# Nanobody mutations at the interface with FlgN

The target is the flagellar protein FlgN from Oscillospiraceae.

Target sequence: MEQLFRSYLELLRSIVSNLERLTKLVHRKIEVAQTDDLEALHEILNEEQALALAFRGQEQKRLNLLQELGLSEVPLGQLAAYFPAEMKDAVRQTAAELTEQYRAYRNGAQVARGILEHNLREVDRVLAALNADSTGSSAPVPQAPSAKTDFRV

Starting nanobody, numbered sequentially along the chain: QVQLVESGGGLVQAGGSLRLSCAASGLTFSTYAMGWFRQAPGKEREFVAAISSDGSTKYADSVKGRFTISRDNSKNTQYLQMNSLKPEDTAVYYCAAADDAFALEMELPDYWGQGTQVTVSS

Here is the predicted structure of the unmutated complex.
């Protein structure tokens, strides 16, 4: 039982460390997303995917430990009350650090998503304009233009 | 456009029950974590309950054992069954959604509803 509490605290510290790395990567993603450097963006997205997968694995371990402790329904901010007295301050401090790092990561990720979604809408708008310009580029079998005019649009 | 619309609030006597609903649109509901927060007059908004996409739940200590959160993915709706209501449960209740249940636990949902008033009289 006491070993499970220690394992949980160590896992929280490891999650904080991973979130710090994710937050730095997200800030780089925001910077690169404002450029046309698609190769740099691709590399950042690959690294982010690897870190996000590691974070999901850490989160699953965290939930499994809470289940073993019988604390699955207790939110992170209230967990310290259930820990041994000598660990309460460390758990409370680490949970606060995790919360702050998660907020930083989440806020940055939301900004980055907004930039990328905007860029995708611009690409879609350009593609729609090109398809409207080339009426019939994927159209039915072409016939001779009626009246030989190009004012159909 | 994501929209969260709460319903089921109202006035109820202490010891009574209410069931809140939140209908969601504009998102892939089955992949989102859903939750409830509340804000009493003059107090900060606080976490009440959350349900992840896999059905796992978490509750604030103040409502544990009295409130039950649930979801029906076929109706894109989550519910909060509130039993044994007390005057201190009086608040505006907000539906919230996030693509990660951890985000709700950290009080950082992606989307909020407009809120529904719950008033518990003595």
């Amino acid at each position: 039982m006491e070993q499970l509490f220690r394992s949980y605290l160590e896992l929280l510290r490891s999650i904080v460390s991973n979130l710090e790395r994710l937050t730095k990567l997200v800030h780089r993603k925001i910077e690169v997303a404002q450029t046309d450097d698609l190769e740099a963006l691709h590399e950042i997205l690959n690294e982010e995917q690897a870190l996000a997968l590691a974070f999901r694995g850490q989160e699953q371990k965290r939930l499994n430990l809470l289940q073993e402790l019988g604390l699955s329904e207790v939110p992170l901010g209230q967990l310290a009350a259930y820990f041994p007295a000598e660990m309460k301050d460390a758990v409370r401090q680490t949970a606060a650090e995790l919360t702050e790092q998660y907020r930083a990561y989440r806020n940055g990720a939301q900004v980055a998503r907004g930039i990328l979604e905007h860029n995708l809408r611009e690409v879609d708008r350009v593609l729609a304009a090109l398809n409207a310009d080339s009426t019939g580029s994927s159209a039915p079998v072409p016939q001779a233009p009626s009246a030989k005019t190009d004012f159909r649009v | 456009q994501v929209q969260l619309v709460e319903s089921g609030g109202g006035l109820v006597q202490a010891g009574g029950s209410l069931r809140l609903s939140c209908a969601a649109s504009g998102l892939t509901f089955s992949t989102y974590a859903m939750g409830w927060f509340r804000q009493a007059p003059g107090k900060e908004r606080e976490f009440v309950a959350a349900i992840s996409s896999d059905g796992s739940t978490k509750y604030a200590d103040s409502v544990k054992g009295r409130f039950t959160i649930s979801r029906d993915n076929s109706k894109n709706t989550q519910y909060l069954q509130m039993n044994s209501l007390k005057p201190e449960d009086t608040a505006v209740y907000y539906c919230a959604a996030a693509d990660d249940a951890f985000a709700l636990e950290m009080e950082l949902p992606d989307y909020w509803g407009q809120g529904t008033q719950v008033t518990v009289s003595s």

All structures and changes in binding described here are computed predictions, unconfirmed by measurement.

## The CDR3 loop and its CDR2 neighbour

Q: What does A103W, in the binder's CDR3, do?

A: The modelled interface deteriorates. The alanine rests against target Y102, whereas the tryptophan variant cannot be placed reliably. Its rigid double ring may be hard to fit beside that helix. The starting design remains the parent sequence.

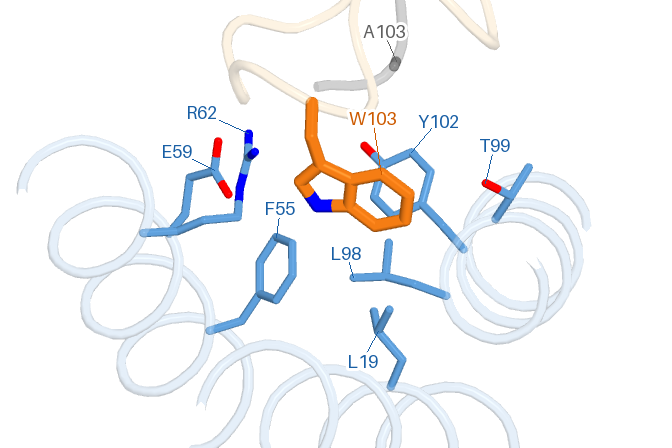
A103W overlaid on the parent pose near target F55, L98 and Y102, with the old side chain gray, the new one orange and target residues blue. These views use one predicted model apiece and draw its polar contacts as dashes; only those that persist from model to model count as bonds in the text.

Q: How do the CDR3 mutations A103I and M106F fare together?

A: They make the modelled interface deteriorate. Binder A103 touches target Y102, and M106 lies against target L76, T99 and Y102. No dependable pose emerges afterwards. Branching or a stiff ring may crowd this patch, but the two effects cannot be separated.

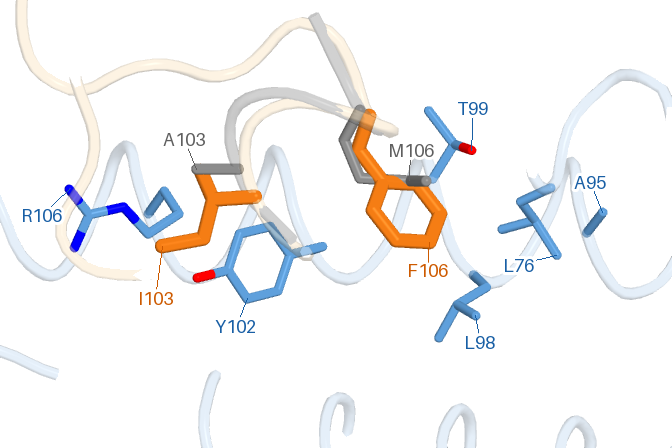
A103I and M106F beside target L76, T99 and Y102.

Q: What follows from Y59E in CDR2 with F102G in CDR3?

A: The modelled interface deteriorates. Binder Y59 pairs backbones with target E73 and leans against it, while F102 nestles among target F55, E59, R62, L98 and Y102. The variant's placement is uncertain, plausibly because removing both rings sacrifices packing surface.

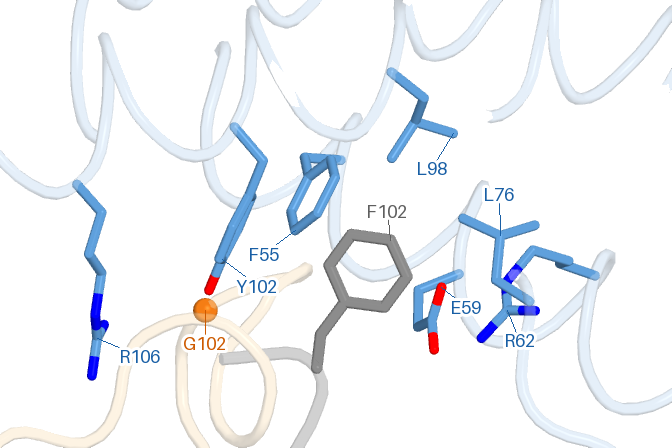
F102G overlaid on the parent pose near target F55, R62 and L98.

Q: What happens with D110E in CDR3?

A: The modelled interface improves, and this variant becomes the parent sequence. Either acid forms a salt bridge with target R106, and elsewhere binder T57 gains a hydrogen bond to target E73. Glutamate's extra reach may let the nanobody settle more comfortably.

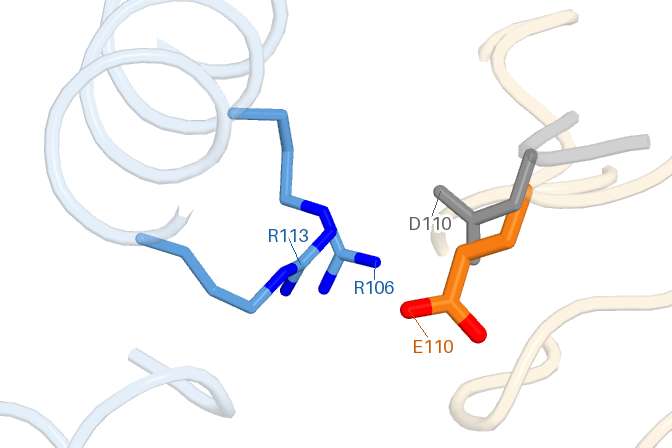
D110E with target R106 and R113.

## CDR3 and the surrounding target surface

Q: What is the effect of F102Y in CDR3?

A: The modelled interface is essentially unchanged, so the parent sequence stays. The tyrosine hydrogen-bonds to target E59 and R62 but gives up phenylalanine's packing with target F55 and L98. Polar gains seem to offset hydrophobic losses.

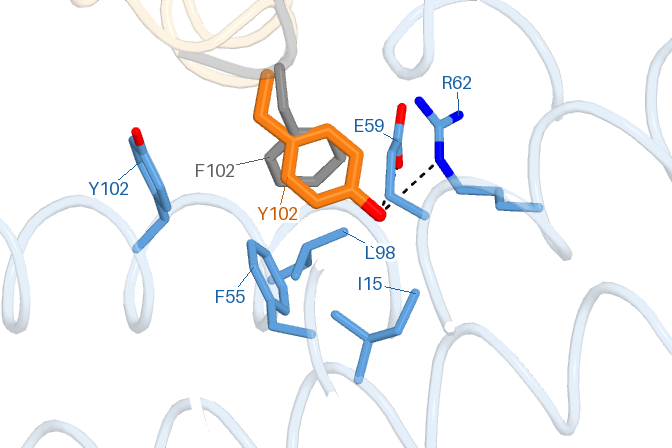
F102Y among target F55, E59, R62 and L98.

Q: How does CDR3 respond to D100I with L108E?

A: This step makes the modelled interface deteriorate sharply. Binder D100 hydrogen-bonds to target Y102, and L108 sits against target Y102 and R103. The variant has no trustworthy pose. Isoleucine's side chain cannot make that bond, and glutamate puts charge into a packing site, so either could be responsible.

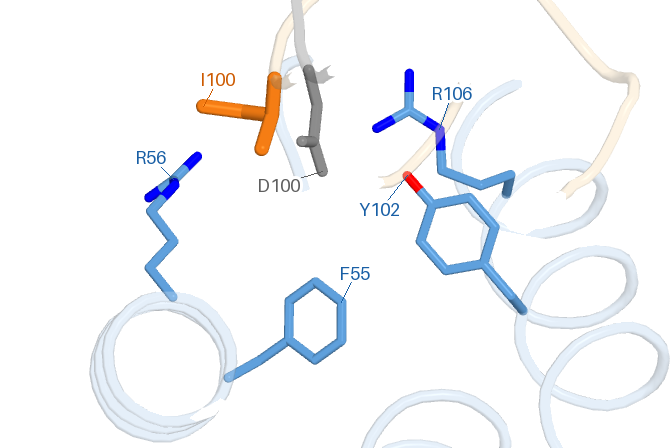
D100I overlaid on the parent pose near target F55, Y102 and R106.

Q: What does the single CDR3 mutation E105M do?

A: The modelled interface deteriorates greatly. Binder E105 forms a salt bridge with target R62, and with methionine the complex cannot be modelled reliably. The site probably needs a carboxylate, which can pair with a charge or, as in the starting design, hydrogen-bond to the backbone of target L76.

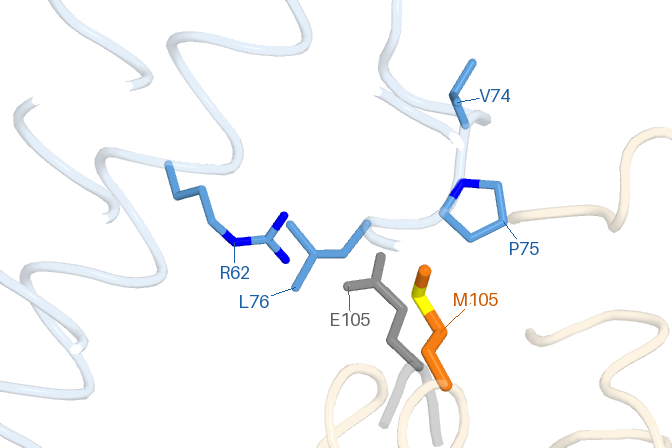
E105M overlaid on the parent pose near target R62, P75 and L76.

Q: What comes of combining D100T and F102N in CDR3?

A: Together they make the modelled interface deteriorate severely. They replace the acid that bonds to target Y102 and the ring that touches target F55 and L98, leaving the pose unresolved. Asparagine may be too polar for those hydrophobic neighbours, though threonine could also contribute.

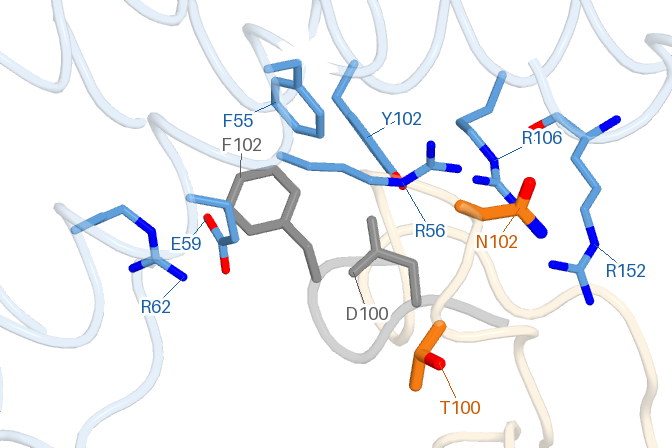
D100T and F102N overlaid on the parent pose near target F55, R62 and Y102.

## CDR2 and CDR3 across the target's loop and helices

Q: How does K58R in CDR2 fare alongside F102Y in CDR3?

A: The modelled interface deteriorates sharply. Binder K58 hydrogen-bonds to the backbone of target S72 and lies along target E73, but the variant finds no convincing pose. F102Y alone is neutral in the same parent sequence, which implicates arginine or the combination. Its broader tip may suit the target loop poorly.

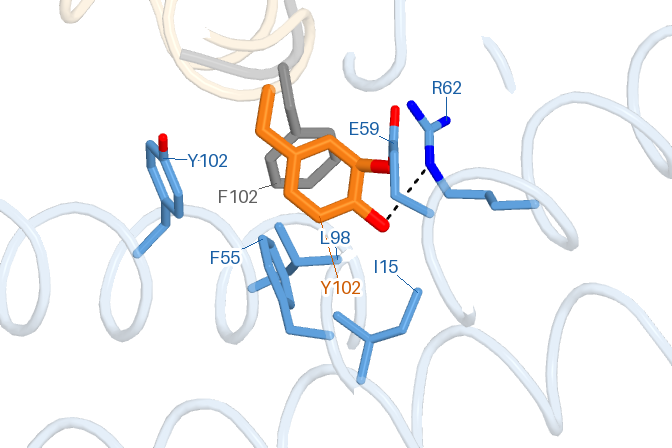
F102Y near target F55, E59 and R62.

Q: What results from Y59F in CDR2 with A103M in CDR3?

A: The modelled interface improves greatly, and both mutations enter the parent sequence. Binder F59 keeps the backbone pairing and packing with target E73, neither of which needs a hydroxyl. M103 touches target Y102 as alanine does, perhaps offering more surface while staying flexible.

Elsewhere, binder F102 trades target Y102 for L76, M106 leaves target L76, and E110 loses its salt bridge to target R106. Binder K58 and D100 approach the like charges of target R62 and E59, respectively. These shifts do not readily explain the gain, and neither mutation is tested alone.

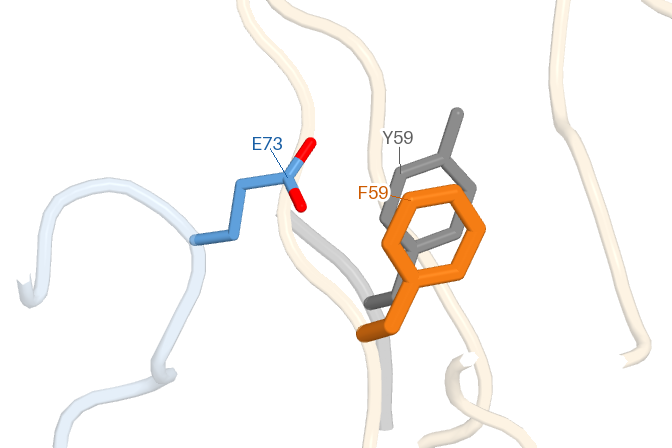
Y59F beside target E73.

Q: What do F102M and L108V do in CDR3?

A: With this pair, the modelled interface deteriorates heavily. Binder M102 keeps target F55, R62 and L76 but loses E59 and L98. Binder V108 keeps only target T99, losing leucine's packing with target Y102 and R103 and its backbone hydrogen bond to target R106. Binder D61 also loses its bond to target Q78. New contacts from binder D100 and E105 apparently fail to compensate.

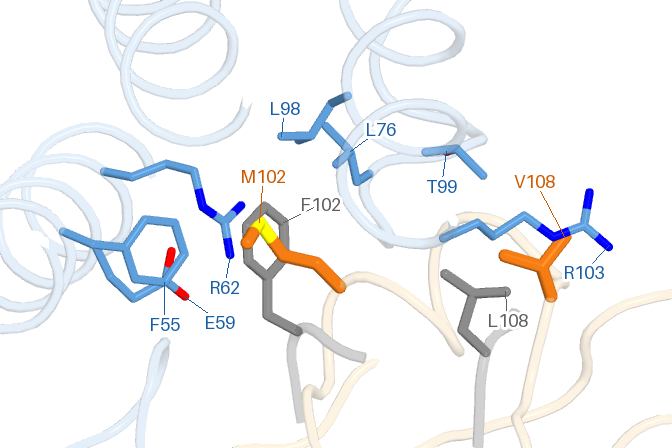
F102M and L108V with target F55, L76, T99 and R103.

Q: How do D99E and F102L in CDR3 turn out?

A: The modelled interface improves, so both are carried forward. Neither acid at binder position 99 has a steady partner. L102 retains only target L76 from phenylalanine's broad patch, while binder M106 regains target L76. Binder D100 no longer sits near the like charge of target E59, but E105 loses its salt bridge to target R62 and L108 leaves target T99. Reduced repulsion may help, though the contacts explain this step only partly.

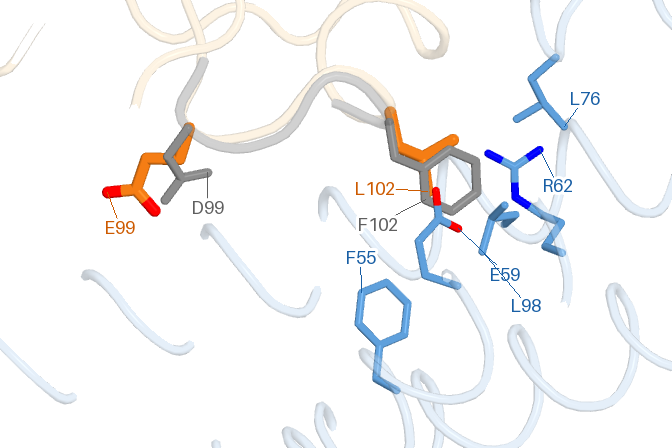
D99E and F102L with target F55, E59, R62 and L76.

## The flanks and centre of the interface

Q: What happens when S53W in CDR2 joins L108V in CDR3?

A: Here the modelled interface deteriorates. Binder S53 has no steady partner, and tryptophan merely grazes target R152. V108 only brushes target T99 and R103, where leucine rests against target Y102 and R103. Binder K58 also loses a bond to the backbone of target V74. Valine again looks too short, although it is never tested alone.

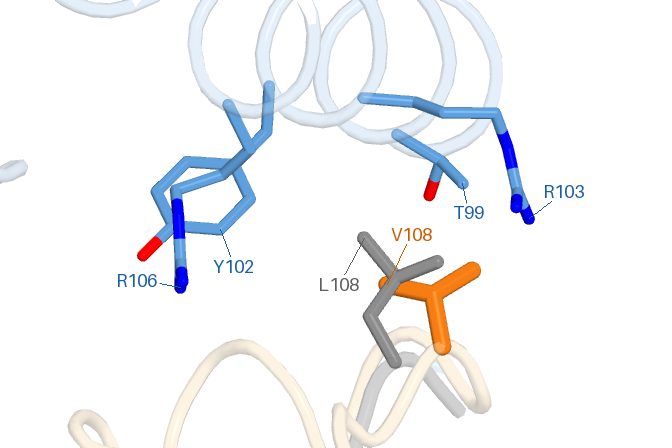
L108V facing target T99, Y102, R103 and R106.

Q: What is the outcome of M106Y with E110W in CDR3?

A: The modelled interface deteriorates severely. Binder M106 fits among target L76, L98, T99 and Y102, while E110 now hardly reaches target R106. The variant cannot be positioned with confidence. As with M106F, a ring may fit poorly where methionine can bend, though the tryptophan may share the blame.

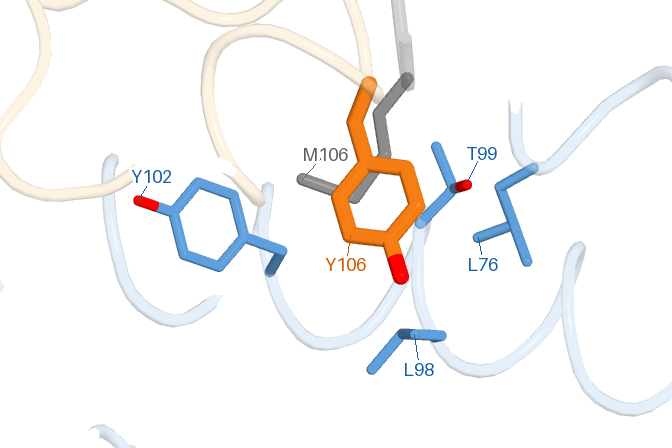
M106Y among target L76, L98, T99 and Y102.

Q: What do K58N in CDR2 and E105L in CDR3 bring?

A: They make the modelled interface deteriorate greatly, and the nanobody adopts a different pose. Binder K58 bonds to the backbones of target S72 and V74, whereas N58 has no lasting contact. E105 touches target P75 and bonds to the backbone of target L76, whereas L105 lies against target R56. Losing these hydrogen bonds may release the target loop.

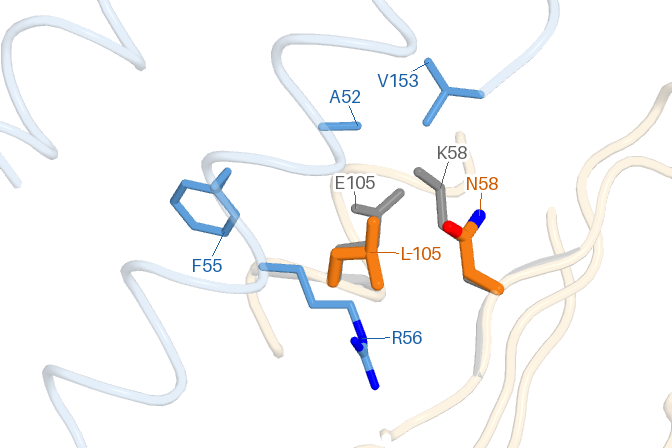
K58N and E105L near target A52, F55 and R56, with the old binder overlaid on the new pose.

Q: How do L102V and E105D in CDR3 fare?

A: The modelled interface deteriorates sharply. Binder position 102 exchanges target L76 for Y102. D105 touches target P75 and L76 but lacks glutamate's hydrogen bond to the backbone. Binder K58 also loses its bond to target V74, and L108 its packing with target Y102. Both replacements are shorter, suggesting that reach matters as well as chemistry.

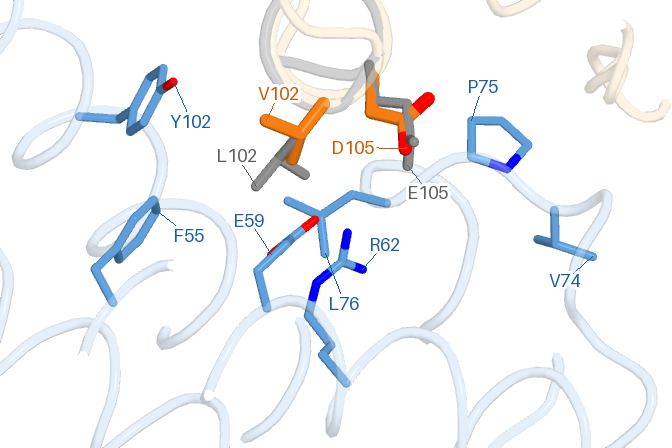
L102V and E105D with target P75, L76 and Y102.

Q: What follows from L102W with M106T in CDR3?

A: In this step the modelled interface deteriorates heavily. Tryptophan exchanges leucine's contact with target L76 for F55, E59, R62, L98 and Y102, hydrogen-bonding to E59. Binder E105 regains its salt bridge to target R62. T106 keeps target T99 and Y102 but loses L76 and L98. That lost hydrophobic packing may outweigh the gains, or the large ring may strain the fit.

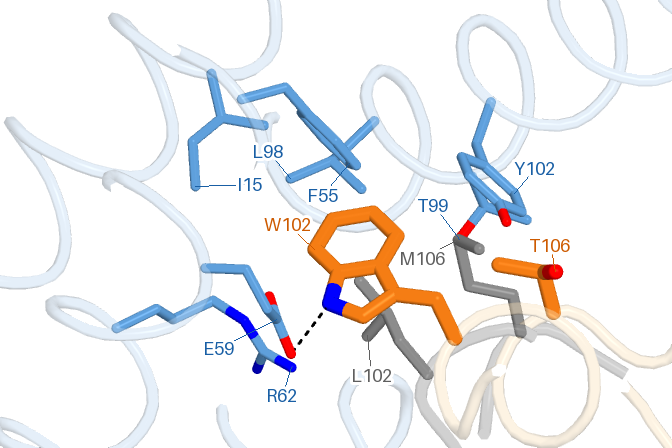
L102W and M106T with target F55, E59, L98 and Y102.

## The whole interface

The best design carries Y59F, D99E, F102L, A103M and D110E. Its modelled interface improves greatly on the start and is predicted with confidence.

Final sequence: QVQLVESGGGLVQAGGSLRLSCAASGLTFSTYAMGWFRQAPGKEREFVAAISSDGSTKFADSVKGRFTISRDNSKNTQYLQMNSLKPEDTAVYYCAAAEDALMLEMELPEYWGQGTQVTVSS

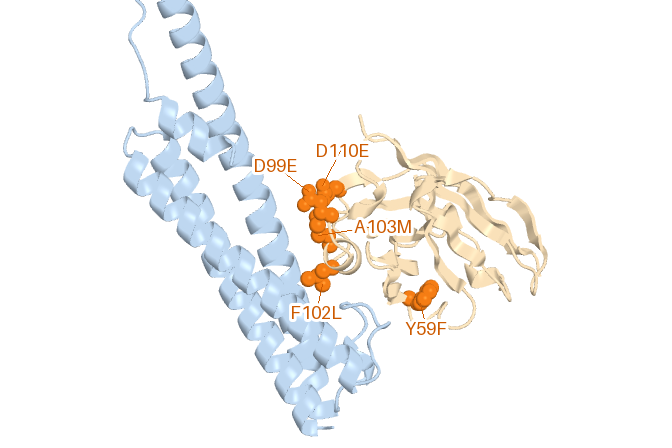
The final complex, with the target pale blue, the binder pale orange and side chains that differ from the start as orange spheres.

Along the target loop from S72 to Q78, the predictions favor hydrogen bonds from binder T57, K58, D61, E105 and the backbone of F59, with framework F47 against target P75. Glutamate at binder position 105 has direct support from a single mutation, even though its salt bridge comes and goes.

Against target L76 and the helix from L98 to R106, they favor nonaromatic hydrophobic side chains: leucine at binder positions 102 and 108, and methionine at 103 and 106. Binder D100 adds a hydrogen bond to target Y102, and glutamate is preferred to aspartate at binder position 110.

The predictions disfavor tryptophan at binder position 103 and methionine at 105. On evidence from paired mutations only, they also disfavor replacing K58 or D100, aspartate or leucine at 105, small residues or tryptophan at 102, rings or threonine at 106, and valine at 108.